# Reading a minibinder interface on a RimI-like acetylase

The target is a ribosomal protein S18 acetylase RimI-like enzyme from Actinoplanes: MSESDVATVVALAVDVFGPFHEESFRPAVGEEIFANQDAGWRQEYAEQIPRLHAPEEHKHVAVAEIDGRIGGFVAWTVVPAARNGEITHVAVSAASRRTGVGAALCEHAFALLKQAGAEVVTIGTGGDGFHAPARDLYASLGCTPFPVVTYYRRL

The starting design is a 94-residue minibinder: GETLTFNFPNLIIYRPKGSDGDPDDDEVIRIRGSILRIPVDGEFEYIIRVRGKEVIIDIDPENVEYDEDGTIRVVAYVDDDDDRFKLILELRRR

The two are predicted to dock like this:
């Protein structure tokens, strides 16, 4: 990812993940928990995405262009001493879905993770309805699922 | 050992959109970005799956051809009954 890509990748992330925040998470946890936990999600993408590509810190972003336009990205981290890593973000635009771009982005990250010495990669996603396509993608790539649940409670 | 550093590993996929061999119908997908480090005496194995077919590209820095600017370029073809894909992996030297 180059500096000139950043604004486009931010916009892509907001478009792809915004419905999770506003249409899945917010209704599920209610307004008070949402206000405390996630109300700033749009600004958080704008602040965090520019920091995802820092190769000197073992943080990487690759972008997918379809006919010269960015249609997706993958972000990952490597922990060389532990011989593992994590794919932290995978996003594919609505226009580019069902074209194999998501799988290609993940396989690209797998190859670079392996070359950096990782023997295992972790990919987190949600168990909710919004994340069903991501779960299907990771299963098709041979990933082993282990479900976890996060509970929220007002005090 | 010495380690080679490459900027902007690029995978370029030429994917036919149409079935009648019209070259204007080809779709170009480019995956670009990040840094790749390979020990000079090591290997880099790049694996990607296209239409259920596995494509493996192996690069040995001591036994591969470099362009004038130090770029490694590997071309692979995948011929599917329905589609033909051309894949180019470019590793640009840092």
């Amino acid at each position: 990812m180059s500096e000139s890509d950043v604004a486009t990748v931010v916009a892509l992330a907001v478009d792809v993940f915004g419905p999770f925040h506003e249409e899945s998470f917010r209704p599920a946890v209610g307004e008070e928990i949402f206000a405390n936990q996630d109300a700033g999600w749009r600004q958080e993408y704008a602040e965090q995405i520019p920091r995802l590509h820092a190769p000197e810190e073992h943080k990487h972003v690759a972008v997918a262009e379809i006919d010269g336009r960015i249609g997706g990205f993958v972000a990952w981290t490597v922990v060389p001493a532990a011989r593992n890593g994590e794919i932290t973000h995978v996003a594919v635009s609505a226009a580019s879905r069902r074209t194999g771009v998501g799988a290609a982005l993940c396989e690209h990250a797998f190859a670079l993770l392996k070359q950096a010495g990782a023997e295992v990669v972790t990919i987190g996603t949600g168990g909710d309805g919004f994340h069903a396509p991501a779960r299907d993608l990771y299963a098709s790539l041979g990933c082993t699922p282990f479900p976890v649940v996060t509970y929220y409670r007002r005090l | 050992g010495e380690t080679l550093t490459f900027n902007f590993p690029n995978l370029i996929i030429y994917r036919p959109k149409g079935s009648d061999g019209d070259p204007d119908d080809d779709e170009v997908i480019r995956i670009r970005g990040s840094i790749l480090r390979i020990p000079v005496d090591g290997e880099f194995e790049y694996i990607i799956r296209v239409r259920g077919k596995e494509v493996i590209i192996d690069i040995d820095p001591e036994n591969v051809e470099y362009d004038e600017d130090g770029t490694i370029r590997v071309v692979a073809y995948v011929d599917d009954d329905d589609d033909r894909f051309k894949l180019i992996l470019e590793l640009r030297r840092r």

The site combines a target strand, Val61 to Ile66, with a neighboring helix, Val101 to Gln115, and the target's N-terminus. All structures and binding effects here are computed, and none has been measured.

Every mutation is in the binder. Each variant is built from the incumbent, the best design so far, and compared with it.

## 1. What does glutamate 27 to leucine do?

Result: Predicted affinity is much lower. Binder Glu27 rests against target Ile66, close to the like charge of Asp67. Leucine would seem to suit the first and relieve repulsion from the second, yet the variant has no reliable modelled placement. The contacts do not explain the loss.

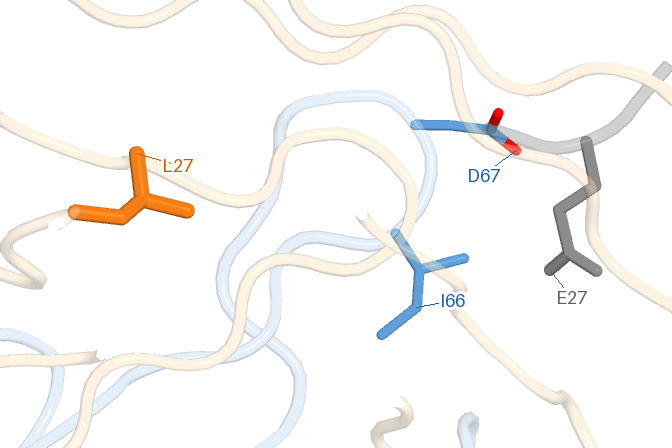
Glutamate 27 to leucine is overlaid on the incumbent's pose near Ile66 and Asp67, with the old side chain gray, the new one orange and target residues blue. Here and below, any dashes link polar atoms that lie close in one sampled model; the text goes by what most predictions agree on, which may be fewer bonds.

## 2. How do serine 34 to leucine, glutamate 43 to lysine and phenylalanine 44 to glutamate fare?

Result: The variant underperforms badly in silico and finds no dependable binding position. Binder Ser34 and Glu43 are loop residues that only graze the target, whereas Phe44 lies against target Leu112 and Gln115. Putting a charge beside that leucine is a plausible cost, though the three mutations cannot be separated.

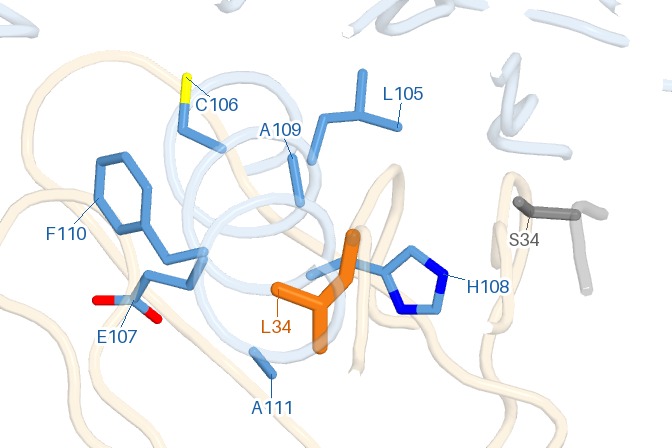
Serine 34 to leucine is overlaid on the incumbent's pose beside target residues Leu105 to Ala111.

## 3. What follows from proline 39 to glutamine?

Result: The mutation is computed to be strongly unfavorable, leaving the binding mode uncertain. Binder Pro39 only brushes target Gln115, so lost contact is a poor explanation. Proline restricts the backbone, and it may help shape this part of the binder's fourth strand.

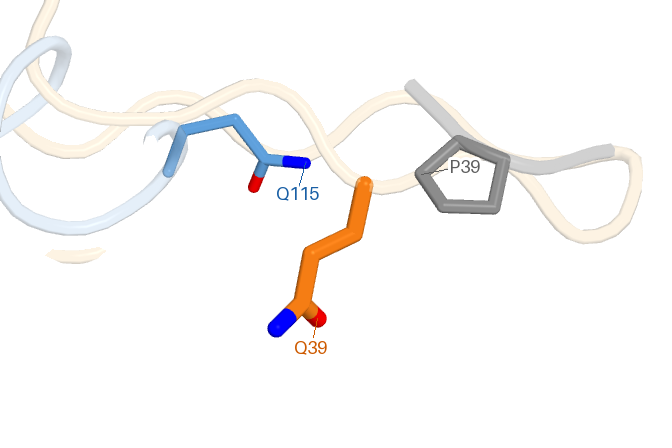
Proline 39 to glutamine is overlaid on the incumbent's pose near target Gln115.

## 4. What about isoleucine 29 to valine, isoleucine 38 to methionine and glutamate 45 to isoleucine?

Result: Predicted affinity is far lower, and no clear docking arrangement emerges. Binder Ile29 makes a hydrophobic contact with target Val101, which the shorter valine might weaken. Binder Ile38 and Glu45 merely skim the end of the target helix around Gln115. Any of the three mutations could be responsible.

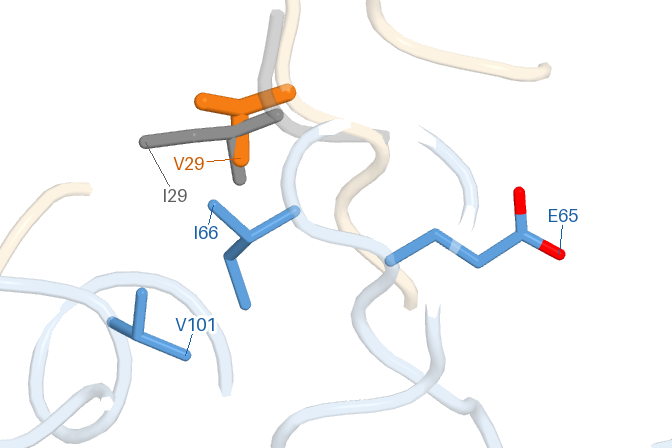
Isoleucine 29 to valine is overlaid on the incumbent's pose with target Glu65, Ile66 and Val101.

## 5. How does isoleucine 47 to threonine compare?

Result: The mutation is computed to be about neutral, and the incumbent stays. Both side chains make only glancing contact with target Glu107 and Ala111. Threonine is smaller and more polar, but it keeps the beta branching that suits a strand, which may be enough here.

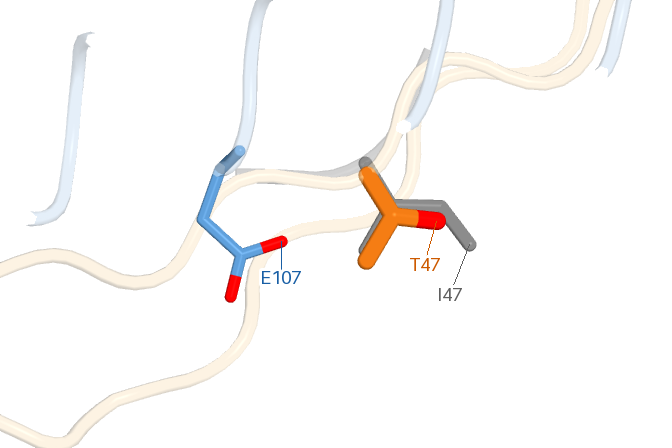
Isoleucine 47 to threonine is shown near target Glu107.

## 6. What happens with glutamate 27 to leucine, serine 34 to threonine and arginine 49 to methionine?

Result: This combination is computed to be highly unfavorable, with no settled position on the target. In the incumbent, binder Arg49 hydrogen bonds through its backbone to target Glu107, a bond methionine could in principle keep, and binder Ser34 has only faint contacts. Leucine 27 produces a large predicted loss alone, so we learn little about its companions.

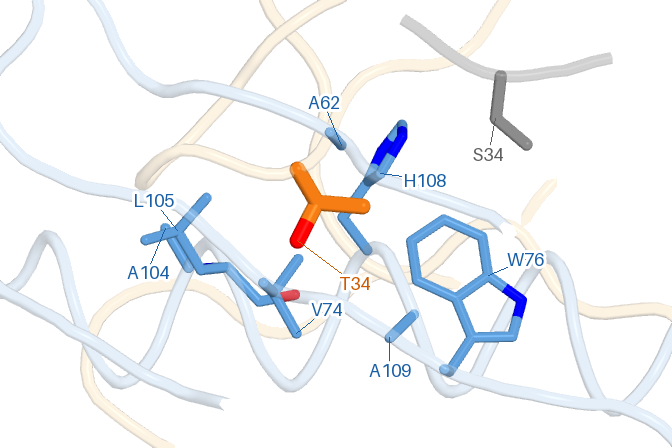
Serine 34 to threonine is overlaid on the incumbent's pose near target Trp76, Leu105 and His108.

## 7. How do isoleucine 31 to arginine, arginine 32 to tryptophan and tyrosine 46 to histidine perform?

Result: The variant falls far behind in silico and cannot be placed with confidence. Binder Ile31 sits among target Ala64, Ala104, Leu105 and His108, a largely nonpolar patch ill suited to arginine. Binder Arg32 forms salt bridges with target Asp5 and Glu65, which tryptophan cannot supply. Binder Tyr46 hydrogen bonds to target His108 and covers Ala111, and histidine has less reach. Each change is a plausible contributor.

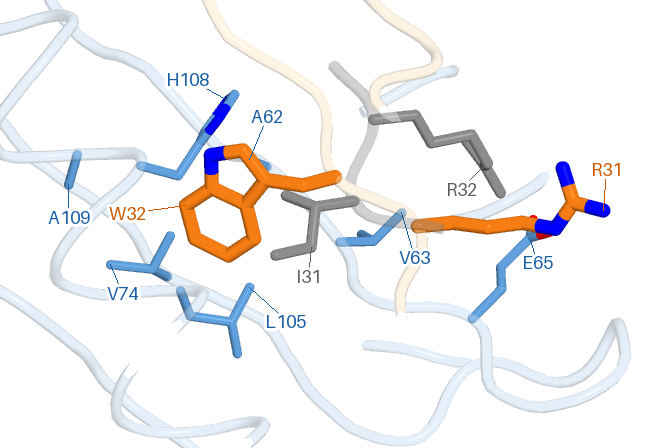
Arginine 32 to tryptophan and isoleucine 31 to arginine are overlaid on the incumbent's pose near target Val63, Glu65, Leu105 and His108.

## 8. What is the effect of phenylalanine 44 to methionine?

Result: Predicted affinity is lower. Binder Phe44 contacts both Leu112 and Gln115 on the target helix, while methionine keeps only Gln115. The broad, rigid ring probably covers this surface better than a flexible chain does, even a hydrophobic one.

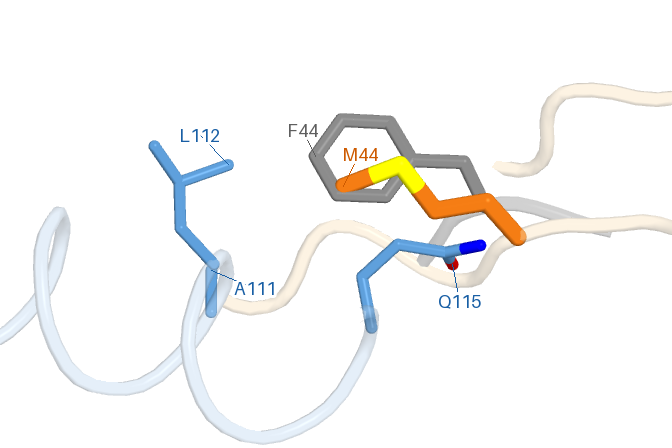
Phenylalanine 44 to methionine is shown with target Ala111, Leu112 and Gln115.

## 9. Where does glutamate 27 to isoleucine lead?

Result: The variant underperforms by a wide margin in silico, and its placement is unresolved. Like leucine, isoleucine offers a nonpolar partner for target Ile66 and removes the charge near Asp67. The similar outcomes hint that the binder benefits from a polar residue here, for reasons its target contacts do not reveal.

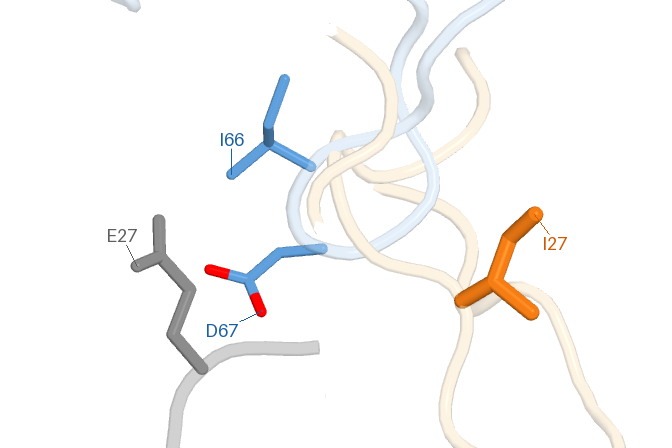
Glutamate 27 to isoleucine is overlaid on the incumbent's pose near target Ile66 and Asp67.

## 10. What comes of lysine 17 to asparagine, arginine 32 to isoleucine and arginine 49 to glutamine?

Result: Predicted affinity drops sharply, and the model offers no trustworthy complex. Three positive charges leave the binder, all near acidic target residues: Lys17 by Asp67, Arg32 by Asp5 and Glu65, and Arg49 by Glu107. The salt bridges of Arg32 are the most obvious casualty, although this variant does not isolate them.

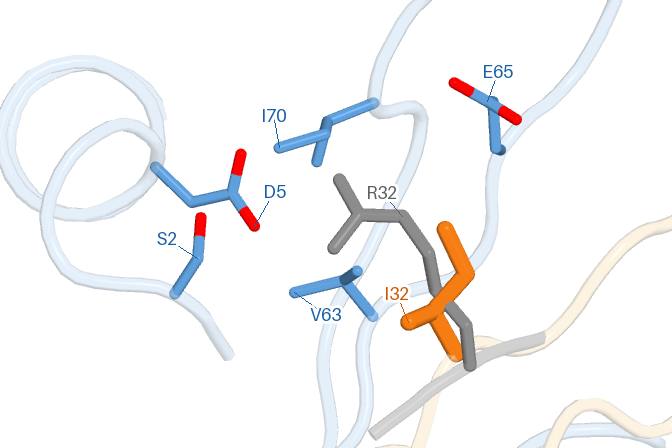
Arginine 32 to isoleucine is shown with target Asp5, Val63 and Glu65.

## 11. What does isoleucine 31 to tyrosine change?

Result: This mutation is computed to be very unfavorable, with no well-defined binding mode. Binder Ile31 fits between Ala64 on the target strand and Ala104, Leu105 and His108 on the helix. Tyrosine is probably too large and too polar at its tip for that space. The same reasoning would apply to the arginine in variant 7.

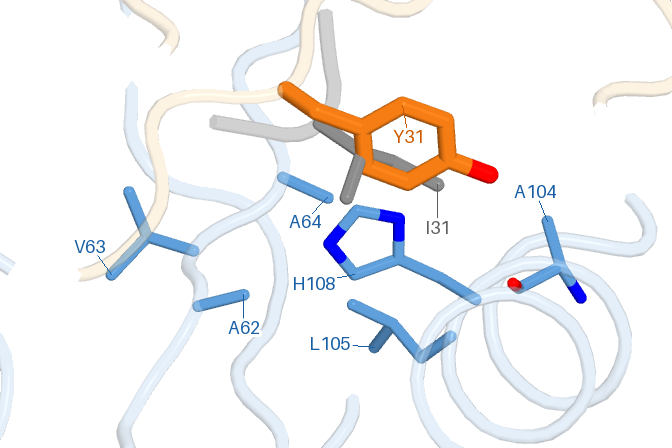
Isoleucine 31 to tyrosine is shown among target Ala64, Ala104, Leu105 and His108.

## 12. How does isoleucine 35 to leucine fare?

Result: Predicted affinity is essentially unchanged, so the incumbent remains. Binder Ile35 leans on target Pro55, whereas leucine gives up that contact and just grazes target His60. The contact with Pro55 appears dispensable.

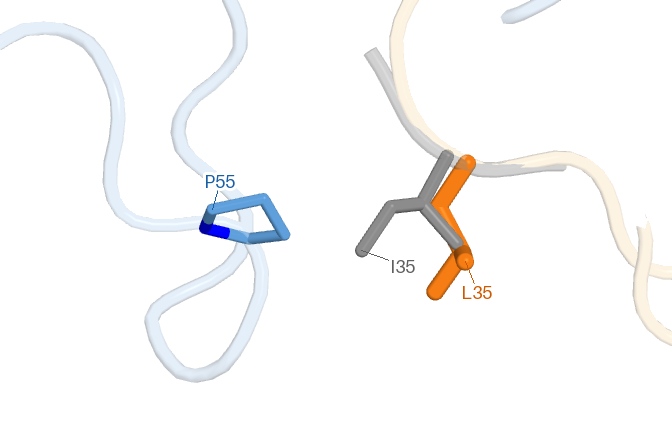
Isoleucine 35 to leucine is shown near target Pro55.

## 13. What about glutamate 27 to phenylalanine, glycine 33 to tyrosine and arginine 37 to phenylalanine?

Result: The variant does far worse in silico and lacks a convincing docked position. Binder Gly33 lies close to target Met1 and Val61, where a ring may not fit. Binder Arg37 bonds to target Gln115 through its backbone, so the role of its side chain is unclear. Position 27 again turns hydrophobic, which might suffice to explain the outcome.

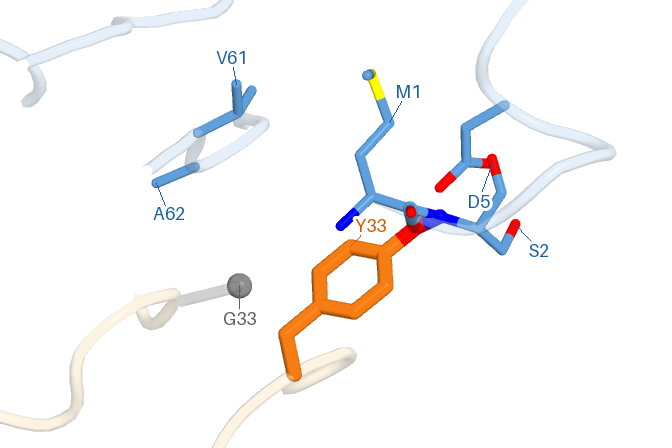
Glycine 33 to tyrosine is shown near target Met1, Ser2, Asp5, Val61 and Ala62.

## 14. What happens with asparagine 10 to leucine?

Result: Predicted affinity is higher, and this variant becomes the incumbent. Neither side chain at position 10, in the binder's second strand, makes steady contact with the target. Elsewhere, binder Ser34 now settles against target His108, while binder Arg15 leaves target Thr99 and binder Glu27 loses its contact with Ile66. The benefit looks indirect, perhaps arising from a steadier strand or a shift in how the binder sits.

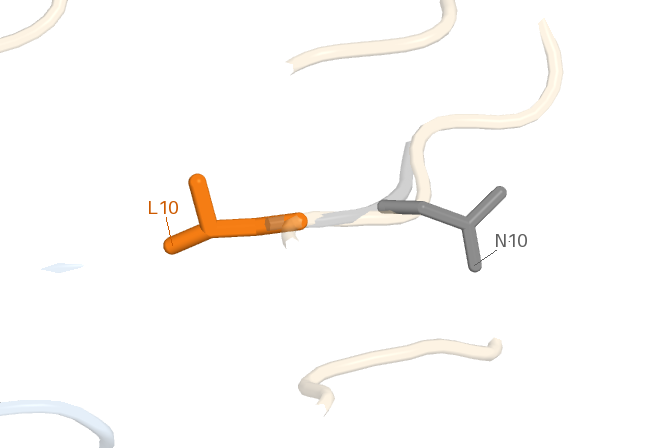
Asparagine 10 to leucine is shown with no target residue close enough to draw.

## 15. How do arginine 32 to tryptophan, proline 39 to glutamine and tyrosine 46 to asparagine compare?

Result: Against the Leu10 incumbent, the set is computed to be strongly unfavorable, and its position on the target is uncertain. Tryptophan cannot pair charges with target Asp5 and Glu65, and asparagine offers little of tyrosine's surface to target His108 and Ala111. Glutamine 39 is already costly alone in variant 3, so the blame cannot be assigned.

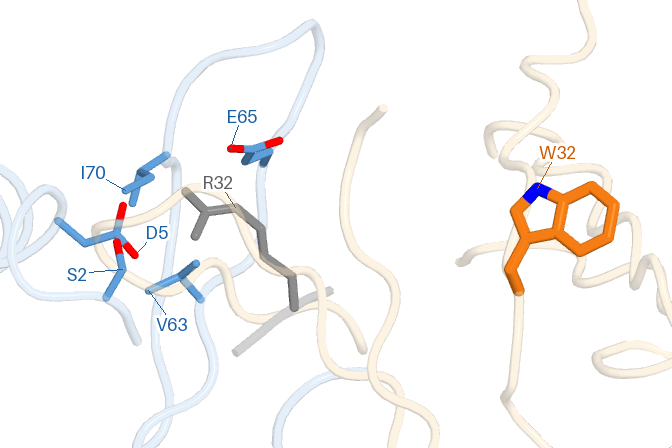
Arginine 32 to tryptophan is overlaid on the incumbent's pose near target Asp5, Val63 and Glu65.

## 16. What do isoleucine 35 to threonine, proline 61 to leucine and arginine 73 to lysine do?

Result: The variant outperforms the incumbent in silico and replaces it. Binder Thr35 trades isoleucine's contact with target Pro55 for a light touch on Leu112, while binder positions 61 and 73 have no steady target contact before or after. Binder Ile48 now rests on target Ala111. Meanwhile, binder Ser34 loses its close packing with target His108, and binder Leu36 and Arg37 lose their contacts with Gln115. The binder may be reseating along the helix, but no single mutation can take the credit.

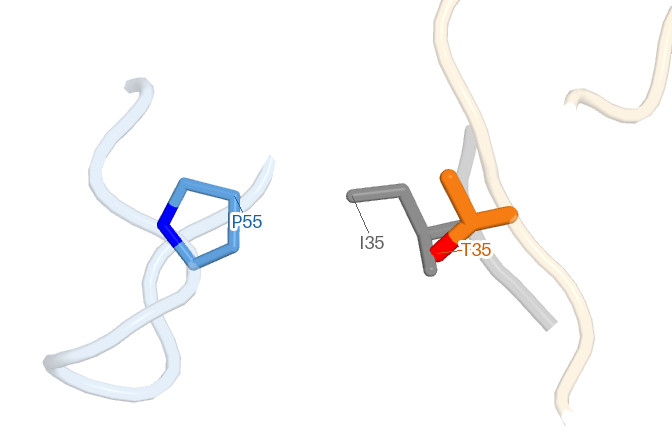
Isoleucine 35 to threonine is shown near target Pro55.

## The final design

The best design overall is variant 16, which carries Leu10, Thr35, Leu61 and Lys73. Its predicted affinity is much higher than that of the starting design, and its interface is modelled with confidence.

Its sequence is: GETLTFNFPLLIIYRPKGSDGDPDDDEVIRIRGSTLRIPVDGEFEYIIRVRGKEVIIDIDLENVEYDEDGTIKVVAYVDDDDDRFKLILELRRR

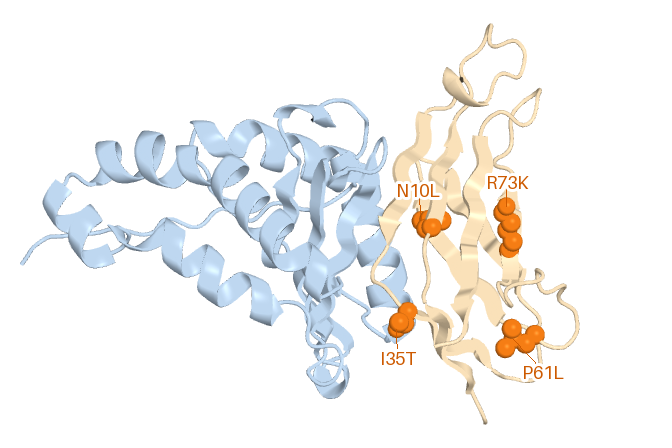
The final complex shows the target in pale blue, the binder in pale orange and the side chains that differ from the start as orange spheres.

## What this target wants

The predictions favor a binder strand that pairs with the target's own, through backbone hydrogen bonds from binder Arg30 to Glu65 and from binder Arg32 to Val63. Positive side chains suit this acidic edge: both arginines form salt bridges with target Glu65, and Arg32 also reaches Asp5. Compact aliphatic residues suit the adjacent nonpolar surface, with binder Ile29 on target Val101 and binder Ile31 among target Ala64, Ala104, Leu105 and His108.

The final model keeps small residues in the following loop, where binder Gly33 bonds to the backbone of target Met1 and binder Ser34 hydrogen bonds to target His108. Broader side chains cover the target helix: binder Phe8 meets His108 and Leu112, Phe44 meets Gln115, Tyr46 and Ile48 meet Ala111, and Ile48 and Arg49 meet Glu107.

Single mutations, all made on the starting design, argue against tyrosine at 31, methionine at 44, glutamine at 39, and leucine or isoleucine at 27. Removing the charge at 32 also looks risky, though it is only tested in combination. Positions 35 and 47 appear more tolerant. The predictions favor preserving the central contacts and exploring around them, since the computed gains come from mutations at or beyond the rim of the interface.